# Mutations at a nanobody interface with KdsC

The target was 3-deoxy-D-manno-octulosonate 8-phosphate phosphatase KdsC from an Elusimicrobiota bacterium.

Target sequence: MKKQDAAKRAKKIKLVLMDVDGVLTDGHMYHVPGPEGHMVEFKGFHALDGIGLRLLRVFGVQTGVITGRRSPATEGRARSLGMRYIFMGFLAKVPPYEKILAQAGVKPEEVAYIGDDWTDIPVMNRIGLACAPANAVPEVKKKAHYVSLQRGGSGAVREICEFILKSQGRWPRVMEMVESGQWDPLPRETPVVENAHH

Starting nanobody (VHH), numbered sequentially: QVQLVESGGGLVQPGGSLRLSCVASGFTYSGEYINWFRQAPGKEREFVAGVDLNDGSTYYADSVKGRFTVSRDDAKNTVYLQMNSLKPEDTGVYYCKRLNLLTLRGLWGQGTQVTVSS

This is the structural model for those sequences.
Amino acid sequence: MKKQDAAKRAKKIKLVLMDVDGVLTDGHMYHVPGPEGHMVEFKGFHALDGIGLRLLRVFGVQTGVITGRRSPATEGRARSLGMRYIFMGFLAKVPPYEKILAQAGVKPEEVAYIGDDWTDIPVMNRIGLACAPANAVPEVKKKAHYVSLQRGGSGAVREICEFILKSQGRWPRVMEMVESGQWDPLPRETPVVENAHH
Amino acid sequence: QVQLVESGGGLVQPGGSLRLSCVASGFTYSGEYINWFRQAPGKEREFVAGVDLNDGSTYYADSVKGRFTVSRDDAKNTVYLQMNSLKPEDTGVYYCKRLNLLTLRGLWGQGTQVTVSS
């Protein structure tokens, strides 16, 4: 595999965008009965990803999601993670990607995208670092510059965050923050939230 | 029950070399690292260099990059720090630390003195 090429690409990254289901989650659809008999969807998110995404923000790398599904669980998690871009309900992902690119003021080569399924391929063909979790479909893995050894919802996003930060030479500072327990402050940002319904 | 034992410190002239060893037994799983820190008198411990035990990637503080190299001998459960082109500012006690980044638990060695005397 071309890990040296992926590391060279990772040095340029200023924005990390990702799918939710099968990337931040394991891809399963979980439901419980609500109080009035309506089914309520919930999602499981891995805690390890939270530290990885926080570290990206410490070093000025913005984060966001583009998902084909609209979910309060997704919005809640993305907000708690301090994500700048929260775009839900977009099965066709290039238009929201282009809007985000313009708003972030970054070049395509400065964007990483984490995807697991066919709907992610058009964006993965347009950015500087294409990444996939271990559970990604074979066609997505073939397009990826970096394929995580971990599955979505089980540390794949964490591994990719670590790879980017290591490639950017940030890891000595990360180790100092972990050792001291004193974390650098986070940027204050208001998220951009868009839903495709309408 | 697993201990870290550093060795290889000593007195060396500027421009000289030393190789430190850190013997660290046990299993490797996701999130495990061996890091070298150093502490000069009256200063806080500072990161020097380290290795990710899962994928073998290495990383260095700017002050030592190009002069120090981390390597491993897995058969001996040993991580080495090869220190070349030593400077007086490299003087201090060198510690290895095994850190699990998932649990944030770590184990320190006792330290080995490195003195670079002009």

All structures and binding outcomes were computed, and none was measured.

## The CDR3 loop

Trial 1 introduced L101W into the binder's CDR3, where Leu101 lay against Trp171 and Val178 of the target. The predicted affinity fell, and the starting design remained the incumbent, the best design so far. The mutant could not be placed reliably on the target, so its contacts were unknown. The indole may have been too bulky for the site.

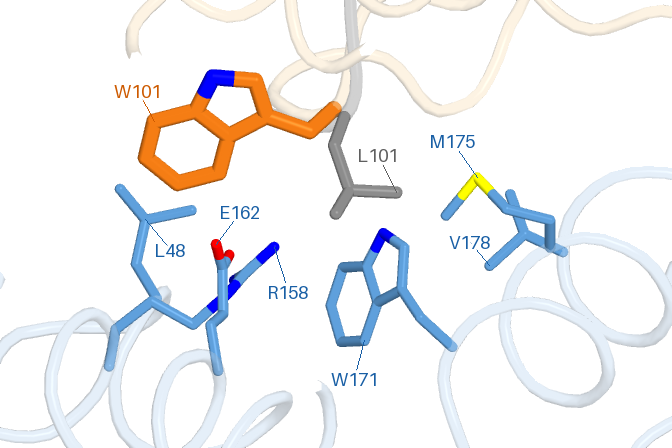
L101W, with the old side chain in gray, the new one in orange and target residues in blue, including Trp171, Met175 and Val178. These views use one predicted model apiece and draw its polar contacts as dashes; the description keeps to bonds found in a majority of the models.

Trial 2 tested L102F at the next binder position, whose leucine touched target Leu48. The computed binding was essentially unchanged, and the mutation was not kept. Phe102 contacted both Leu48 and Arg158 of the target, and the backbone of binder Leu101 gained a hydrogen bond to that arginine. A larger hydrophobic group apparently offered no net benefit.

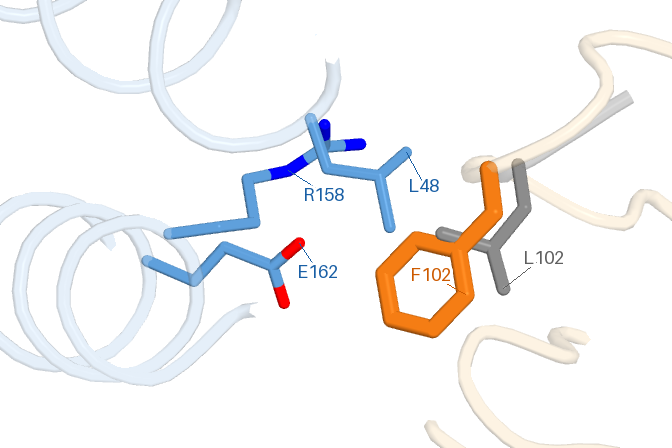
L102F beside target Leu48, Arg158 and Glu162.

In trial 3, L99F replaced a binder leucine that rested on target Val178. The prediction counted against this mutation, and the incumbent stood. No dependable binding geometry emerged, possibly because a rigid aromatic ring fitted poorly where the branched leucine had been.

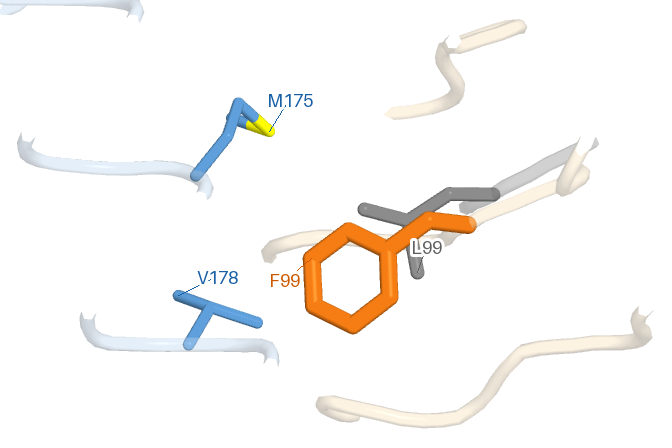
L99F with target Met175 and Val178.

Trial 4 made L102N, exchanging the binder leucine next to target Leu48 for a small, polar amide. With L102N in place, the binder was predicted to outperform the incumbent by a wide margin, and the mutation was carried forward. Asn102 still touched Leu48, while binder Tyr59 gained contact with target Pro172. These modest changes did not explain the size of the gain, although a partly exposed position might favor a side chain that interacts well with water.

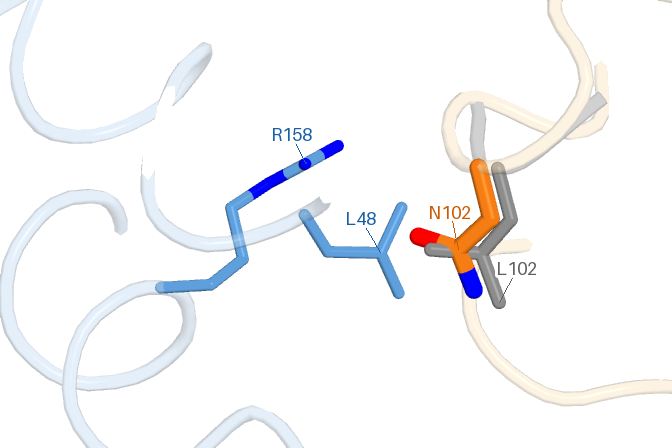
L102N near target Leu48 and Arg158.

Trial 5 applied N102M, putting a longer, nonpolar side chain in place of the asparagine that contacted target Leu48. The modelled affinity dropped sharply, so Asn102 was retained. Met102 also reached Leu48, but target Lys166 lost its salt bridge to binder Asp55 while gaining a hydrogen bond and packing contact with binder Tyr33. Together with the leucine and phenylalanine results, this suggested that hydrophobic residues suited position 102 poorly despite its hydrophobic neighbor.

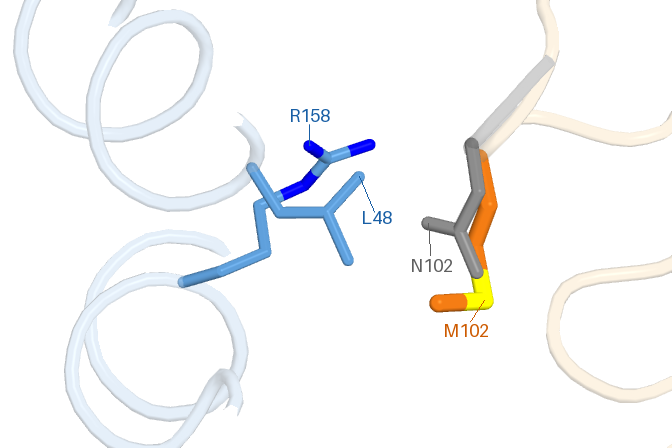
N102M near target Leu48 and Arg158.

In trial 6, L101R placed a positive charge where binder Leu101 had touched target Trp171 and Val178. The computed result was a gain in binding, and this design became the incumbent. Arg101 formed a salt bridge with target Glu162 and a backbone hydrogen bond to target Arg158, while target Met175 now contacted binder Leu99 instead of Tyr33. Pairing with the glutamate, which neither leucine nor tryptophan could do, probably outweighed the nearby like charge of Arg158.

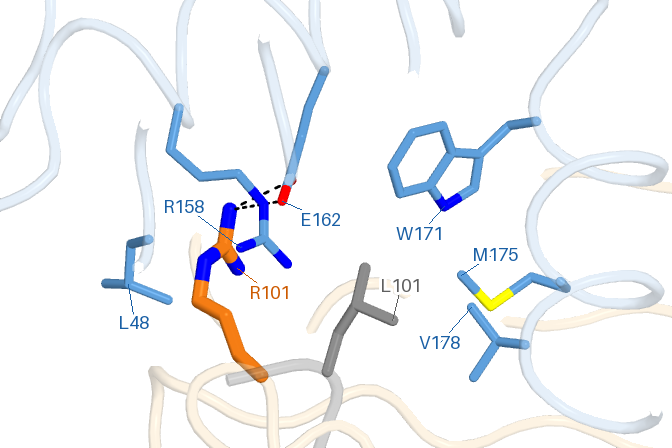
L101R among target residues including Arg158, Glu162, Trp171 and Val178.

Trial 7 examined L99H at the binder leucine that now lay against target Met175 and Val178. The mutation was judged strongly unfavorable for predicted binding and was discarded. His99 only grazed target Val178 and Glu179. Its polar imidazole was probably a poor substitute for an aliphatic group on this nonpolar patch.

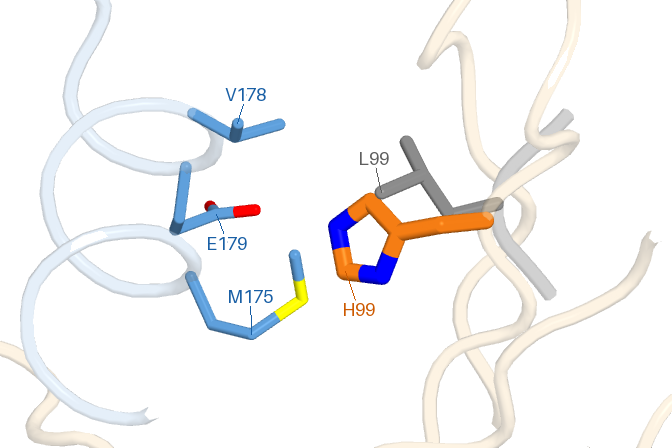
L99H with target Met175, Val178 and Glu179.

## The CDR1 loop

Trial 8 introduced Y29S at a binder tyrosine that had no persistent contact with the target. The resulting binder roughly matched the incumbent in the predictions, and Tyr29 was kept. Ser29 likewise made no lasting contact, consistent with a position outside the interface.

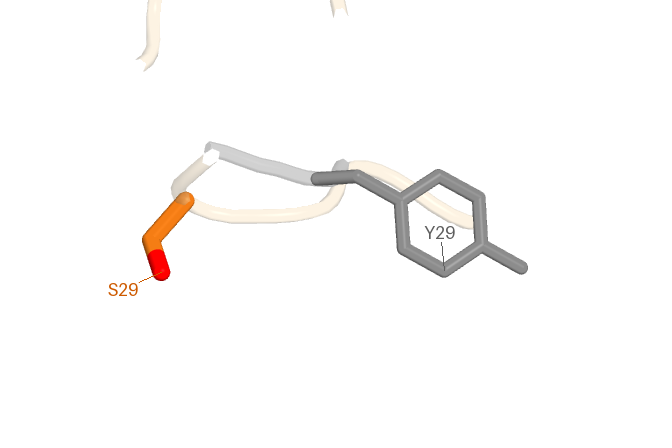
Y29S, with no target residue near enough to be drawn.

## CDR3 along target Leu48 and Val178

Trial 9 used N102S to shorten the binder side chain adjoining target Leu48. The expected affinity stayed about where it was, and the incumbent kept its asparagine. Ser102 made only marginal contact with Leu48. Being small and polar therefore seemed to matter more at this position than close packing.

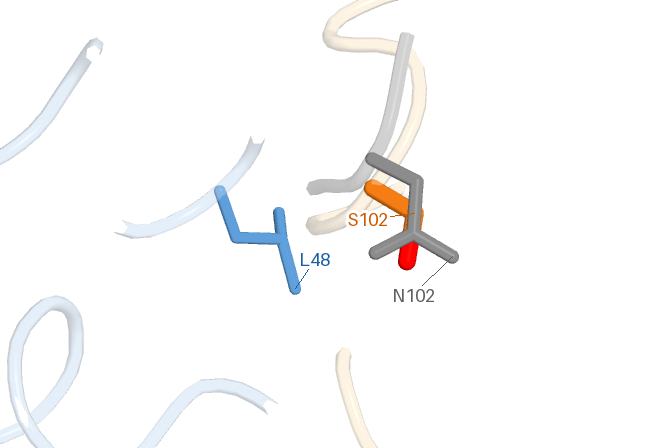
N102S beside target Leu48.

In trial 10, L99E put a carboxylate where binder Leu99 contacted target Met175 and Val178. The prediction was a large loss of binding, and the mutation was rejected. The bound arrangement was too uncertain for contacts to be assigned. Removing water from a charge against nonpolar side chains would probably be costly, and glutamate joined phenylalanine and histidine in faring worse than leucine.

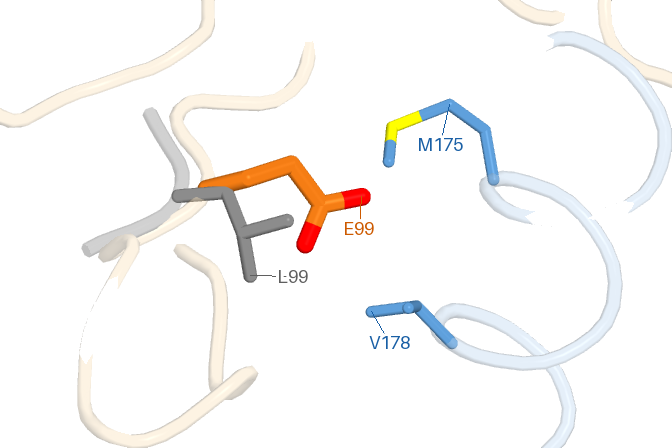
L99E with target Met175 and Val178.

Trial 11 tested L104N farther along the binder loop, where Leu104 touched target Val178. This mutation proved highly detrimental to computed binding, and the leucine stayed. Asn104 merely brushed Val178. Less nonpolar contact accompanied the decline, but this trial alone could not distinguish the cost of removing leucine from that of introducing asparagine.

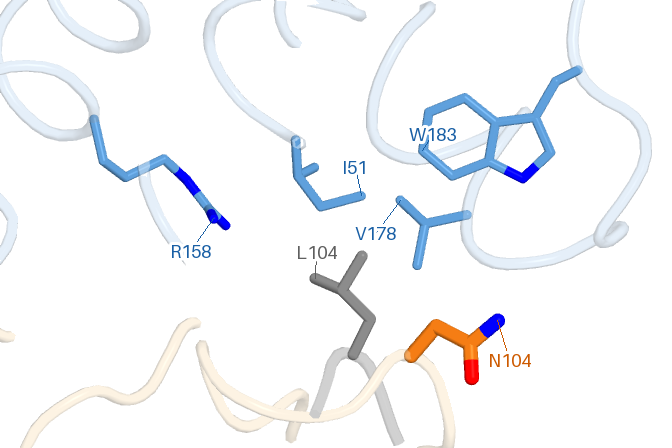
L104N amid target Ile51, Arg158, Val178 and Trp183.

## The CDR2 loop

Trial 12 made N54W at a binder asparagine that scarcely reached target Gln150. Carrying N54W, the binder was predicted to outperform the incumbent and replaced it. Trp54 lay against Gln150 in a target loop and against Arg158 and Glu159 in a target helix, and binder Tyr33 gained a hydrogen bond to Arg158. The broad indole probably helped by covering the methylene portions of these long polar side chains, a surface largely beyond the reach of asparagine.

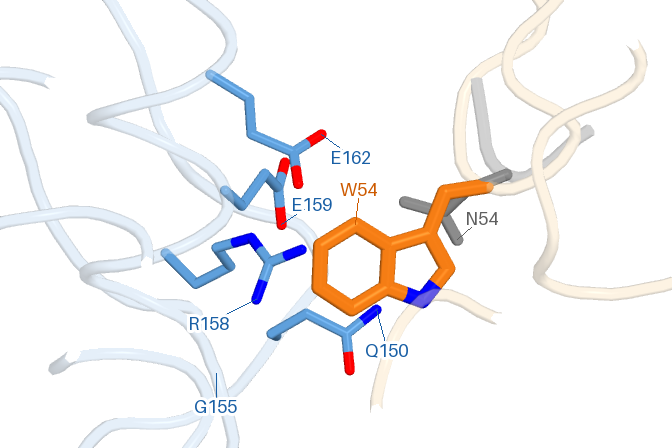
N54W with target residues including Gln150, Arg158 and Glu159.

In trial 13, D52Y replaced a binder aspartate that formed a salt bridge with target Lys166 while lying near the like charge of target Glu162. The predicted affinity fell steeply, and Asp52 was retained. Modelling gave no trustworthy placement of the mutant. Loss of the lysine pairing, the added bulk of tyrosine, or both may have outweighed any relief of repulsion.

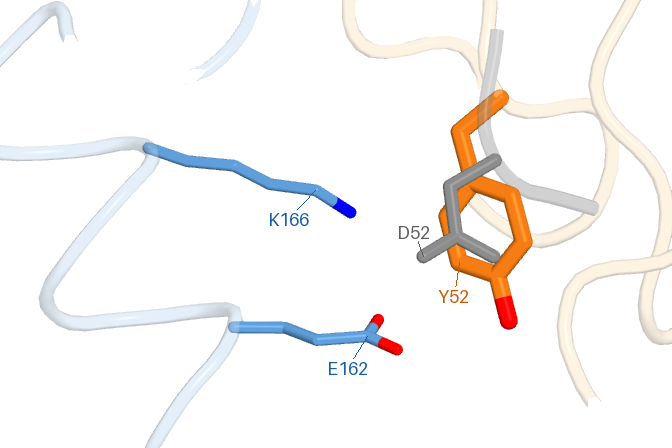
D52Y beside target Glu162 and Lys166.

Trial 14 introduced S57P at a binder serine that was hydrogen-bonded to target Lys166. The computed effect on binding was a large loss, leaving the incumbent unchanged. Pro57 had no sustained target contact, and binder Asp55 switched its salt bridge from Lys166 to target Lys3. Binder Tyr33 also lost its hydrogen bond to target Arg158, and binder Arg101 came near the like charge of Lys166. Proline lacks a hydroxyl and constrains the backbone, so it plausibly disturbed the surrounding polar network.

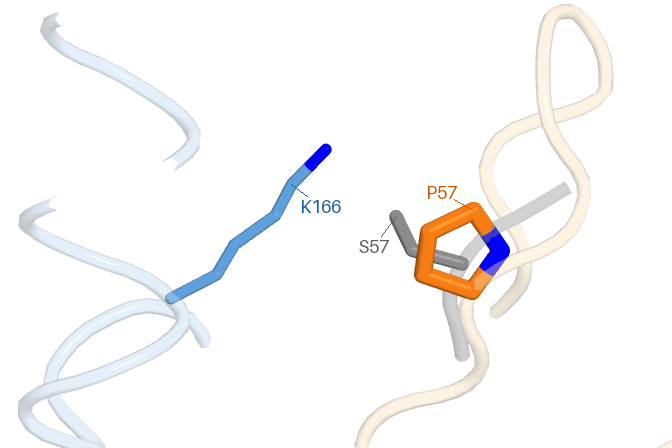
S57P beside target Lys166.

## CDR3 near target Ile51 and Trp183

Trial 15 tested L104S at the binder leucine that by then contacted target Ile51, Val178 and Trp183. The mutation was rated about neutral for predicted binding and was not adopted. Ser104 made no consistent target contact. Target Arg158 lost its hydrogen bonds to binder Tyr33 and the Arg101 backbone, and Arg101 approached target Lys166. Leucine packing thus appeared dispensable in this design. The contacts did not explain why serine was tolerated when asparagine was not, and the comparison was imperfect because only serine was tested with Trp54 present.

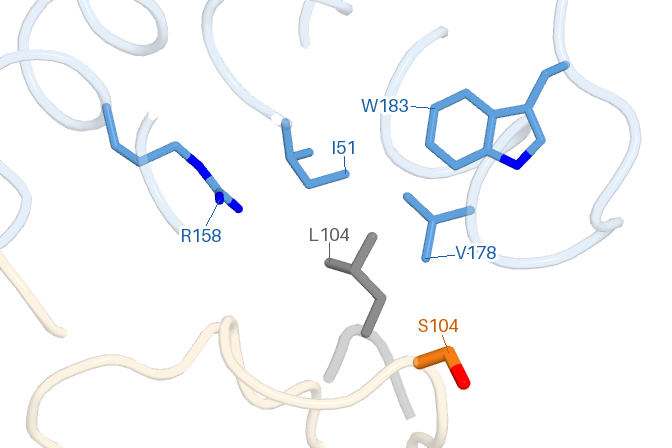
L104S amid target Ile51, Arg158, Val178 and Trp183.

## The whole interface

The best design overall came from trial 12 and combined N54W, L101R and L102N. It was predicted to bind far better than the starting nanobody, with moderate confidence in the modelled interface.

Final sequence: QVQLVESGGGLVQPGGSLRLSCVASGFTYSGEYINWFRQAPGKEREFVAGVDLWDGSTYYADSVKGRFTVSRDDAKNTVYLQMNSLKPEDTGVYYCKRLNRNTLRGLWGQGTQVTVSS

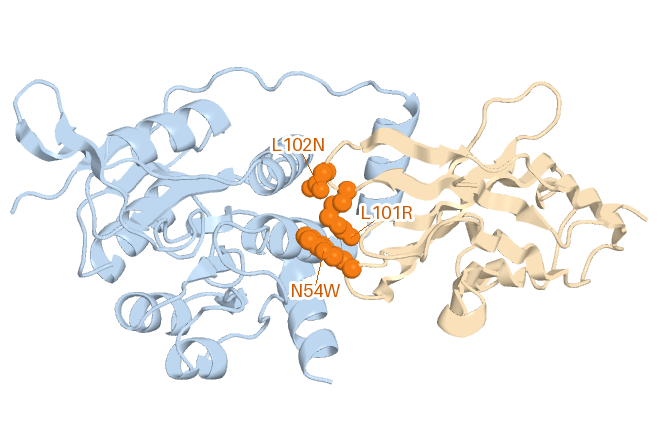
The final complex, with the target in pale blue, the binder in pale orange and the side chains of Trp54, Arg101 and Asn102 as orange spheres.

The predictions favored a binder that covered the target's nonpolar helical surface at Trp171, Pro172, Met175 and Val178. Binder Tyr33, Asn35, Phe47, Tyr59 and Leu99 supplied that cover, while Phe37, Lys97 and Trp108 engaged the adjacent target Glu179. Of these, only position 99 was varied, and leucine was preferred to the aromatic, polar and acidic alternatives tried.

On the target's charged surface, the favored design offered complementary partners: arginine at binder position 101 for Glu162, and Asp52, Asp55 and Ser57 for Lys166. The predictions also favored a large aromatic side chain at 54 and a small polar one, asparagine or serine, at 102. Position 104 accepted leucine or serine, and position 29 appeared to matter little. They argued against hydrophobic residues at 102, tryptophan at 101, asparagine at 104, and mutations such as D52Y and S57P that removed a partner of target Lys166.